# Designing a minibinder along the strands of a DUF4242 protein

A tryptophan, with its broad, flat ring, marked one end of the site on the target, a DUF4242 domain-containing protein from Clostridia. The binder was a 63-residue miniprotein. All structures and outcomes here were computed, not measured: each binding change reflects how a structure prediction rated that variant's interface.

Target sequence: MKVVIQFCIDADIIDCPEHVIDRLTYYQNEFIDWLFDKKNDHPYWVIENGKKILCCYRSEAFVEWLNRFVLKDSPQKAAVVEKEITTWDENLPLIFF

Starting binder: MRYEIIMRDVSEEAIELIRKKLPLLLARMGDSGILPIAGALIDEDTDEKYRVNLVIRKIEEHQ

A model of the two together, with the target as the first chain:
């Protein structure tokens, strides 16, 4: 099923299993806690002088986290299907990131 | 040349850190003319994390 991931001035659309959408805010909070935890190494840190100074992400990070931690044993995976859009089907579920 | 910064739901403390880190953010934007950030800034002095959701955009003026 498709979900709109809204950012400051645009959005992405992801496709994910319905049971992820049913608990979307819960998974968002778990993802953000993981993403901003400096003990976790991932590609979304900006490092200057050996220090993590900034974390930047888009929907790929959330999709990768879902597939790795929530959907690892699932036959259905999440994927980014639209990037950096400004208009979308208003009937789709939406979450602000 | 002018710059536009659009921010959503940013705390007072986060604004002060954004001001301090502006040279870093502009360097990261580089030649692209736009820098969208959803994420967190780390205050190097306190190790505190501030959630940020912003866009920096370069606006060219007509002569």
């Amino acid at each position: 099923m498709k979900v709109v991931i809204q950012f400051c001035i645009d959005a992405d659309i992801i496709d994910c299993p319905e049971h992820v959408i049913d608990r979307l805010t819960y998974y968002q909070n778990e993802f953000i806690d993981w993403l901003f935890d400096k003990k976790n190494d991932h590609p979304y840190w900006v490092i200057e002088n050996g220090k993590k100074i900034l974390c930047c992400y888009r929907s790929e990070a959330f999709v990768e986290w879902l597939n790795r931690f929530v959907l690892k044993d699932s036959p259905q995976k999440a994927a980014v299907v639209e990037k950096e859009i400004t208009t979308w089907d208003e009937n789709l579920p939406l979450i602000f990131f | 040349m002018r710059y536009e910064i659009i921010m959503r739901d940013v705390s007072e403390e986060a604004i002060e850190l954004i001001r301090k880190k502006l040279p870093l953010l502009l360097a990261r934007m580089g030649d692209s003319g736009i820098l969208p950030i959803a994420g967190a800034l780390i205050d190097e002095d306190t190790d505190e994390k501030y959630r940020v959701n912003l866009v920096i955009r370069k606006i060219e003026e007509h002569q």

In the starting model, binder Ala38, Ala40 and Ile42 formed backbone hydrogen bonds with target Tyr57, Cys55 and Ile53, respectively. Each variant was made from the best design so far, called the parent, and compared with it. All changes were in the binder.

## The paired strands and their neighbors

The first variant combined Ile37Tyr, Glu44Asp and Lys49Tyr, and predicted binding was weaker, so the parent stayed. On strand 2, Tyr37 left target Leu54 and Cys56 for Phe7, Cys8 and Tyr57, while binder Ala38 lost its backbone bond. In a loop, Asp44 only grazed target Ile53, and on strand 4, Tyr49 lacked the lysine's hydrogen bond to target Phe36. Disturbed strand pairing may have outweighed new contacts from the binder's helix.

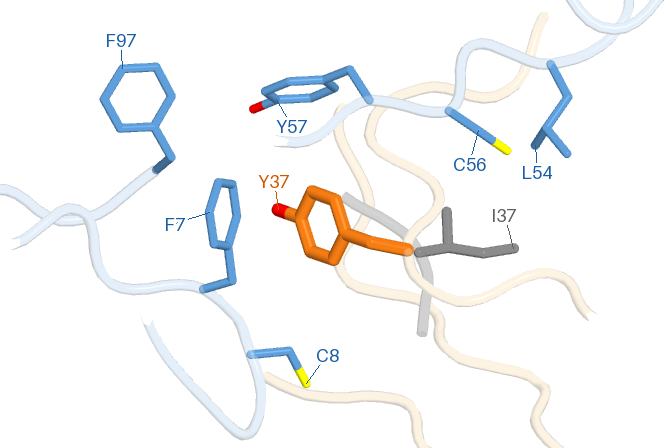
Ile37Tyr near target Phe7, Cys8, Leu54, Cys56 and Tyr57, with the old side chain gray, the new one orange and target residues blue. Throughout, dashed lines are the polar contacts of just the one model drawn; some don't hold up in repeat predictions, and the text doesn't count them.

Arg8Leu with Ile42Leu came out far behind in the prediction and was dropped. Arg8, on strand 1, had hydrogen-bonded to the backbone of target Phe7, which a leucine side chain cannot do. Ile42, on strand 3, had rested against target Trp45 and Ile53, and its branched shape suits strands better than leucine's. The variant could not be placed reliably, and either change might have been responsible.

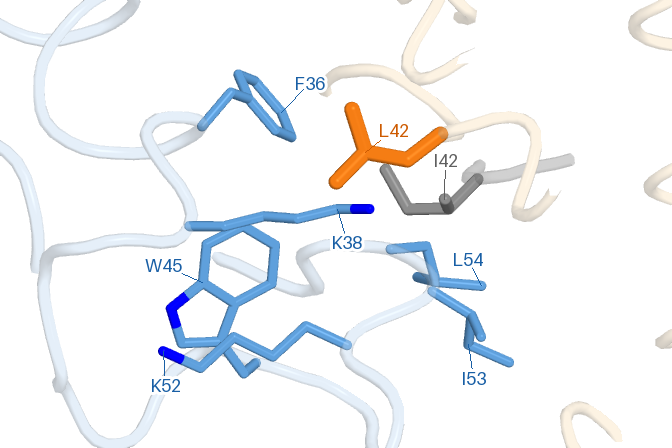
Ile42Leu among target Phe36, Lys38, Trp45, Lys52 and Ile53.

Leu54Trp alone was predicted to bind far worse, leaving the parent in place. The strand 4 leucine had only brushed target Cys8, yet with tryptophan no dependable complex emerged. So faint a contact hardly explains this; perhaps the large ring disturbed the binder's own fold.

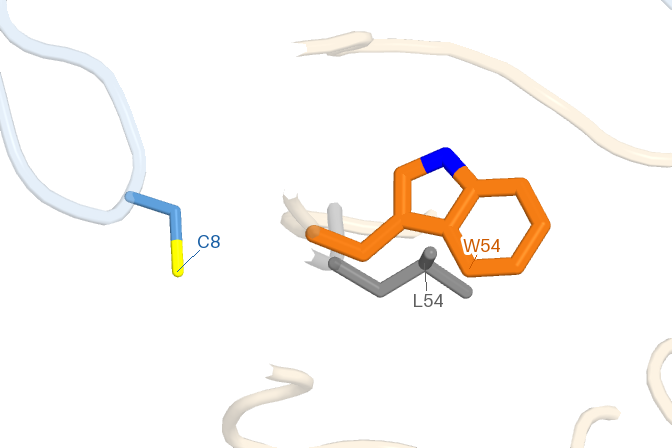
Leu54Trp beside target Cys8.

## The polar edges

With Pro36Lys, predicted binding was stronger, and this variant became the parent. The strand 2 proline had made no lasting contact, whereas lysine formed salt bridges with target Asp10 and Glu84. Binder Asn53 also gained a hydrogen bond to the backbone of target Cys8. Pairing a positive charge with this acidic patch probably supplied the gain, though removing proline may also have eased the strand.

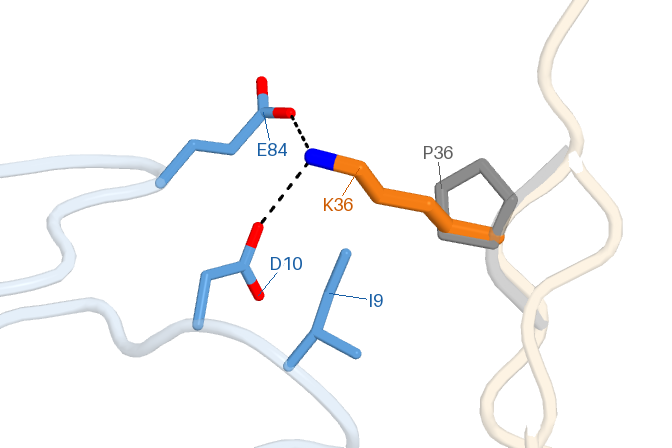
Pro36Lys near target Ile9, Asp10 and Glu84.

Glu44Asp, now by itself, left predicted binding about the same and was not kept. The shorter loop residue merely skimmed target Lys51 and Ile53, where glutamate had leaned on Ile53, and binder Arg8 gained a hydrogen bond to the backbone of target Phe97. The loop's contact seemed to matter little.

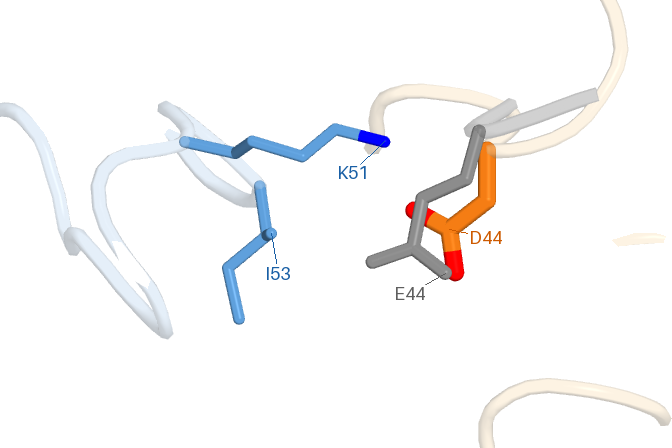
Glu44Asp beside target Lys51 and Ile53.

## The aromatic patch and the central strand

Ala27Arg together with Lys49Leu came out ahead in the prediction, and both were carried forward. Leu49 gave up the lysine's hydrogen bond but lay against both target Phe36 and Trp45, a natural setting for a hydrocarbon side chain. Binder Ile42 and Asp47 gained contacts with target Lys38. On helix 1, Arg27 just reached target Glu48, where alanine had touched nothing consistently. Leucine looked the likelier contributor, but neither change was tested alone.

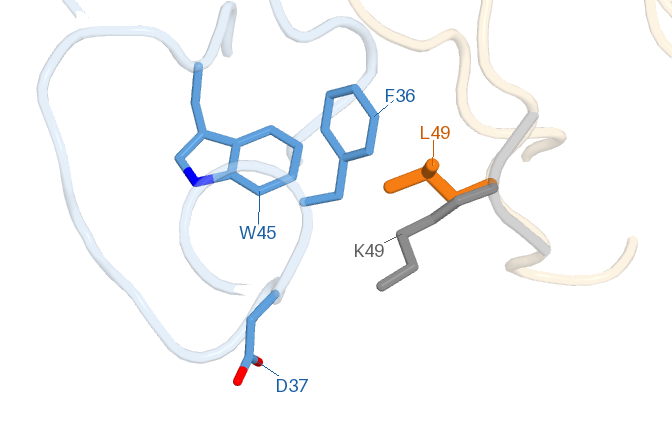
Lys49Leu near target Phe36, Asp37 and Trp45.

Predicted binding was far weaker for Glu44Met, Arg51Ile and Val55Trp, which were discarded. Met44 added contact with target Lys51, but strand 4 lost ground. Ile51 kept target Phe36 without reaching Ile32 as arginine had, Trp55 kept target Ile9 without Cys8, and binder Leu49 slipped off target Trp45. Making these positions greasier or bulkier apparently did not make them fit.

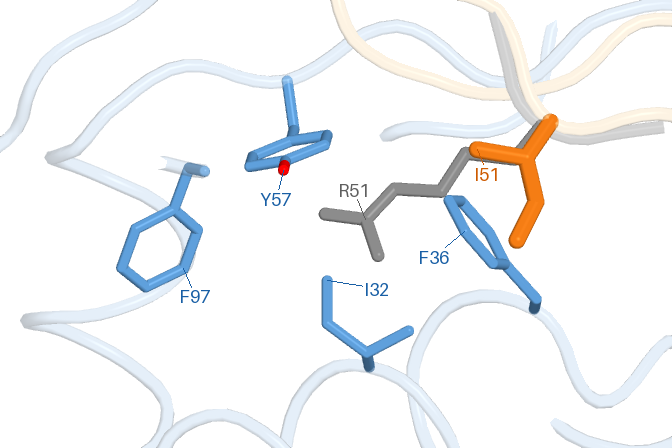
Arg51Ile among target Ile32, Phe36, Tyr57 and Phe97.

Leu41Glu, a single change on strand 3, fell far behind in the prediction and was rejected. Leucine had sat against target Leu54; with glutamate, the binder found no convincing position. Burying a charge against a nonpolar side chain would mean shedding water with no partner to compensate, a likely cause.

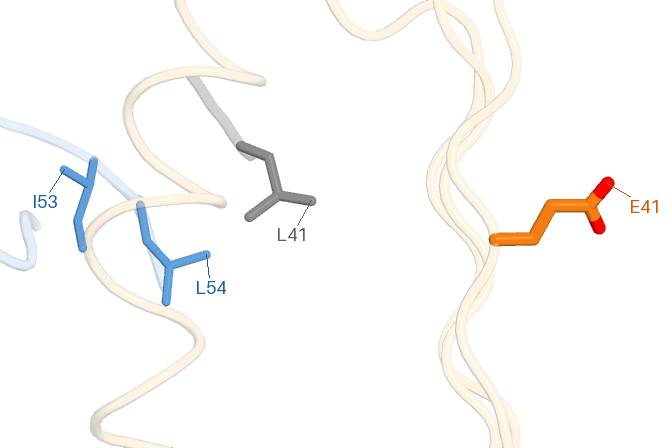
Leu41Glu, laid onto the parent's pose, beside target Ile53 and Leu54.

## The helix and the surface around target Leu54

Leu24Phe, Leu41Met and Val55Tyr together made no real difference to predicted binding, so the parent remained. On helix 1, Phe24 covered target Leu54 as well as Ile53. However, Met41 only grazed those residues, Tyr55 lost target Cys8, and binder Leu49 lost target Trp45. Gains and losses may have canceled.

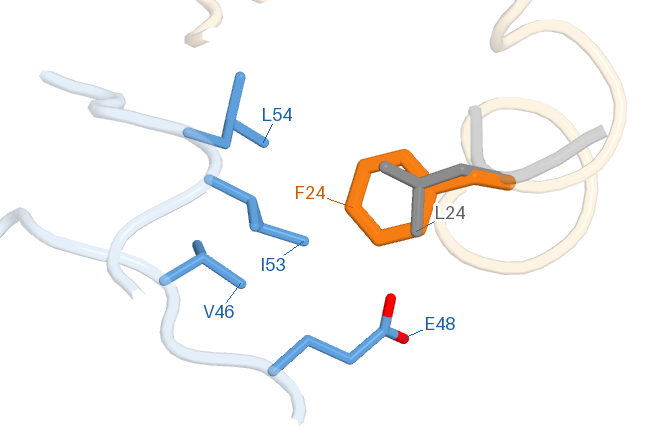
Leu24Phe near target Val46, Glu48, Ile53 and Leu54.

Combined instead with Glu48Lys and Glu61Pro, Leu24Phe gave stronger predicted binding, and the trio entered the parent. The ring again spanned target Ile53 and Leu54, covering more nonpolar surface than leucine had. Binder positions 48, on strand 4, and 61, in a loop, stayed clear of the target before and after. Phenylalanine offered the visible explanation, although its companions could have acted through charge or stiffness.

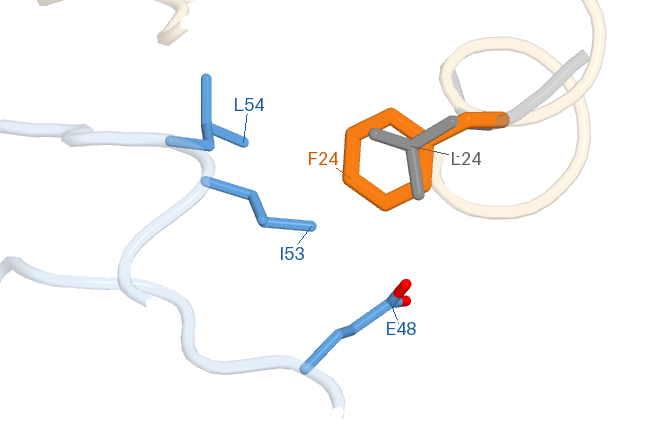
Leu24Phe beside target Glu48, Ile53 and Leu54.

Met7Trp with Ile37Met was predicted to bind worse and was set aside. Position 7, on strand 1, still only brushed target Cys8, and Met37 retained the isoleucine's contacts with target Leu54 and Cys56. The losses lay elsewhere: binder Arg28 left target Leu54, Ile42 left target Trp45, and Glu44 left target Ile53. This suggested a shift in seating that could not be traced to either change.

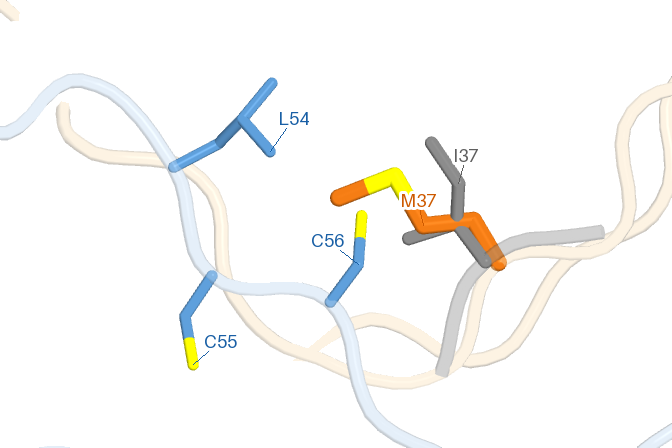
Ile37Met against target Leu54, Cys55 and Cys56.

For Phe24Arg with Ile37Val, predicted binding was weaker, and the parent stood. Arg24 gained a salt bridge to target Glu48 but let go of target Leu54, while the smaller Val37 made only glancing contact with target Leu54, Cys55 and Cys56. The new charge pair apparently could not repay the lost nonpolar cover.

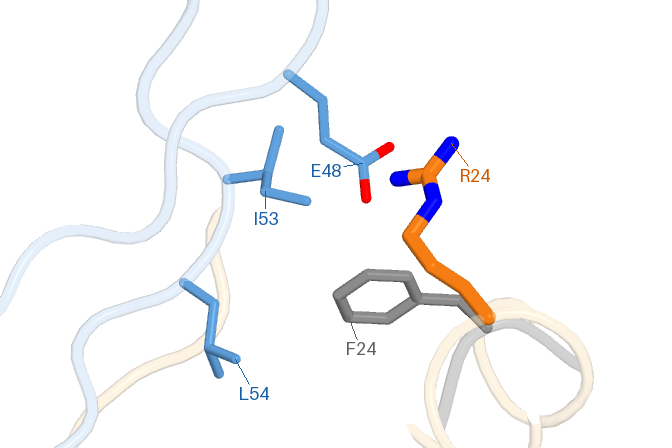
Phe24Arg near target Glu48, Ile53 and Leu54.

Ala38Leu with Leu41Pro finished far behind in the prediction and went no further. Ala38, on strand 2, had nestled against target Phe7 and Tyr57, where leucine might not fit. Proline, replacing the leucine that met target Leu54, has no backbone amide hydrogen and tends to distort strands. No trustworthy arrangement was found, and either change could have broken the pairing.

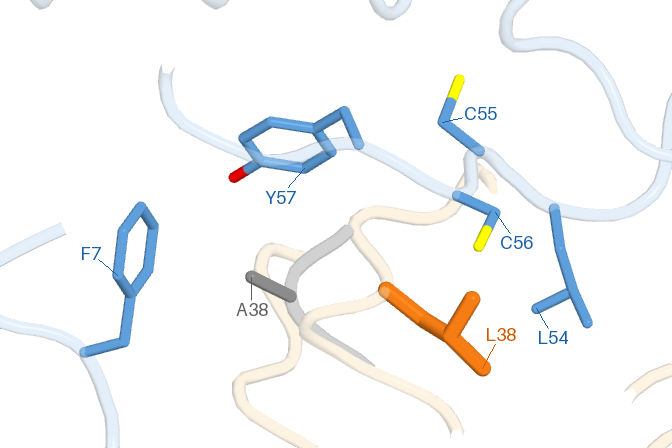
Ala38Leu among target Phe7, Leu54, Cys55, Cys56 and Tyr57.

## Strand 4 and its surroundings

Leu49Tyr and Leu54Asn were jointly predicted to bind far worse, and neither was kept. Tyr49 held target Phe36 but lost Trp45, while Asn54, like leucine, scarcely met target Cys8. Binder Ile37 also lost target Leu54 and Cys56, and Ile42 lost target Lys38. Such scattered losses would fit a change in the binder's shape or seating.

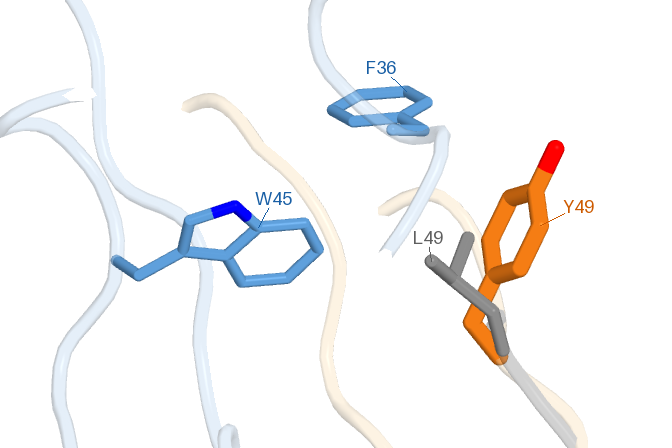
Leu49Tyr beside target Phe36 and Trp45.

Leu41Met with Leu49Phe came out behind the parent in the prediction and was dropped. Met41 still met target Leu54, and Phe49 added target Lys38 to Phe36 and Trp45. Yet binder Asp47 lost its backbone hydrogen bond to target Lys38, and Arg51 lost target Ile32. The larger ring may have displaced its neighbors, though methionine could have contributed.

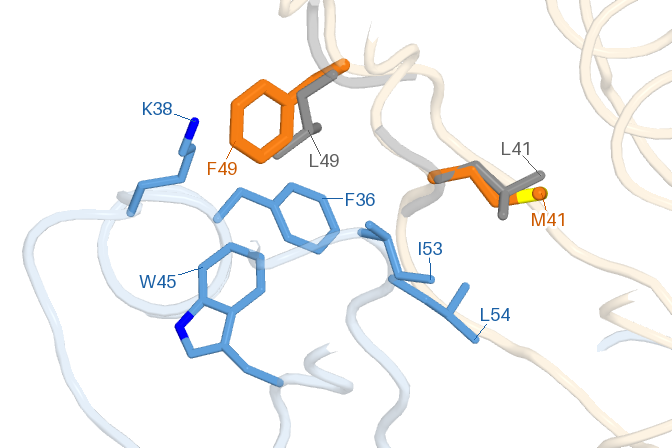
Leu49Phe and Leu41Met near target Phe36, Lys38, Trp45, Ile53 and Leu54.

Arg8Asn, Glu44Lys and Leu54Glu made predicted binding far weaker, so the parent was retained. The variant had no reliable placement. Asparagine was probably too short to reproduce the reach of Arg8 to target Phe96 and Phe97, and Lys44 reversed the loop residue's charge beside target Ile53. Glu54 put a charge at a position already sensitive to replacement. Their effects could not be separated.

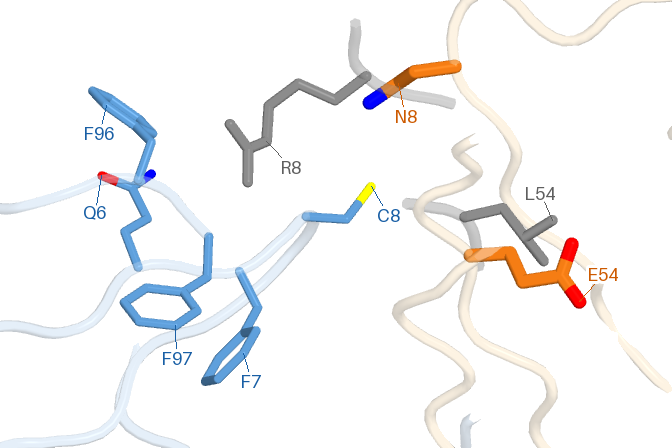
Arg8Asn and Leu54Glu near target Gln6, Phe7, Cys8, Phe96 and Phe97.

Phe24Ile with Asn53Leu gave weaker predicted binding and was not adopted. Ile24 kept target Ile53 but lost Leu54. On strand 4, Leu53 settled against target Phe7 and Cys8, where asparagine had only skimmed Cys8 and Phe97, and binder Arg27 gained a salt bridge to target Glu48. Again, new contacts seemed not to offset losing the ring, though Leu53 may have carried its own cost.

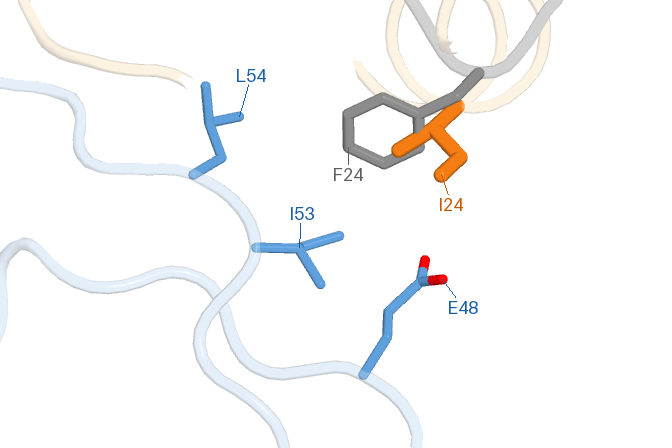
Phe24Ile beside target Glu48, Ile53 and Leu54.

## The surface around target Cys8 and Asp10

Ile6Thr left predicted binding essentially unchanged, and the parent kept isoleucine. Threonine, similarly branched but smaller and more polar, preserved the strand 1 contacts with target Cys8 and Ile9, although binder Arg51 lost target Ile32. Shape may have mattered more here than a fully nonpolar surface.

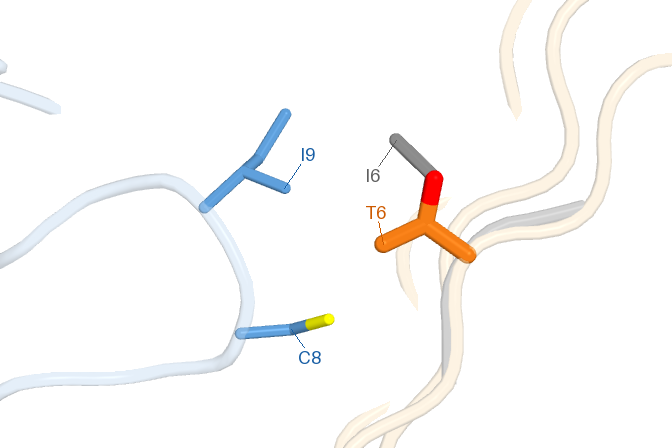
Ile6Thr against target Cys8 and Ile9.

With Lys36Glu, Arg51Pro and Leu54Trp, the binder was predicted to bind far worse, and the changes were discarded. Glu36 traded the lysine's salt bridges for one with target Arg58, bringing its negative charge close to target Asp10. Pro51 lost target Ile32, and Trp54 still only brushed target Cys8. Binder Phe24 and Arg28 left target Leu54, and Ala38 lost its backbone bond. Leu54Trp had been very costly alone, so the charge reversal could not take all the blame.

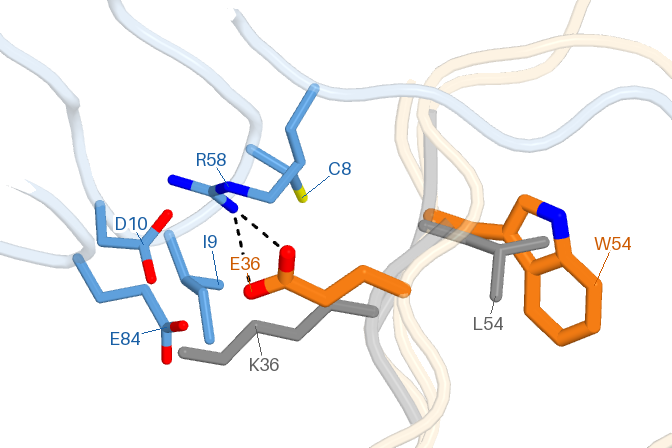
Lys36Glu and Leu54Trp near target Cys8, Ile9, Asp10, Arg58 and Glu84.

## The whole interface

The best design carried Leu24Phe, Ala27Arg, Pro36Lys, Glu48Lys, Lys49Leu and Glu61Pro. It was predicted to bind far better than the starting binder, with a confidently modelled interface.

Final binder: MRYEIIMRDVSEEAIELIRKKLPFLLRRMGDSGILKIAGALIDEDTDKLYRVNLVIRKIEPHQ

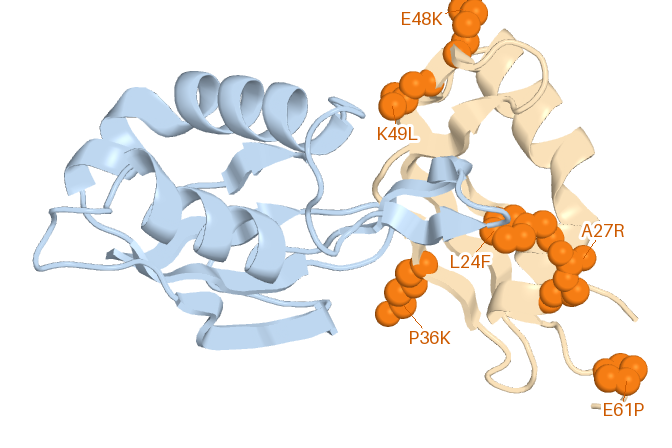
The final complex, with the target pale blue, the binder pale orange and side chains that differ from the start as orange spheres.

The predictions favored backbone pairing from binder Ala38, Ala40 and Ile42 to target Tyr57, Cys55 and Ile53, with nonpolar side chains around it. Binder Ile37, Leu41 and an aromatic ring at 24 covered target Leu54, while Leu49 and the long Arg51 covered target Phe36 and its neighbors Trp45 and Ile32. At the other end, binder Arg8 reached target Phe96 and Phe97, and the compact Val55 met target Cys8 and Ile9. Many of these preferences rested on combined changes. The clearest isolated gain came from lysine at binder position 36, facing target Asp10 and Glu84.

The predictions tolerated threonine at binder position 6 and aspartate at 44. They argued most directly against a negative charge at 41 and tryptophan at 54, where leucine appeared worth keeping despite its slight contact. More tentatively, they disfavored new prolines within strands, aromatic rings at 49, and trading nonpolar cover of target Leu54 for a peripheral salt bridge.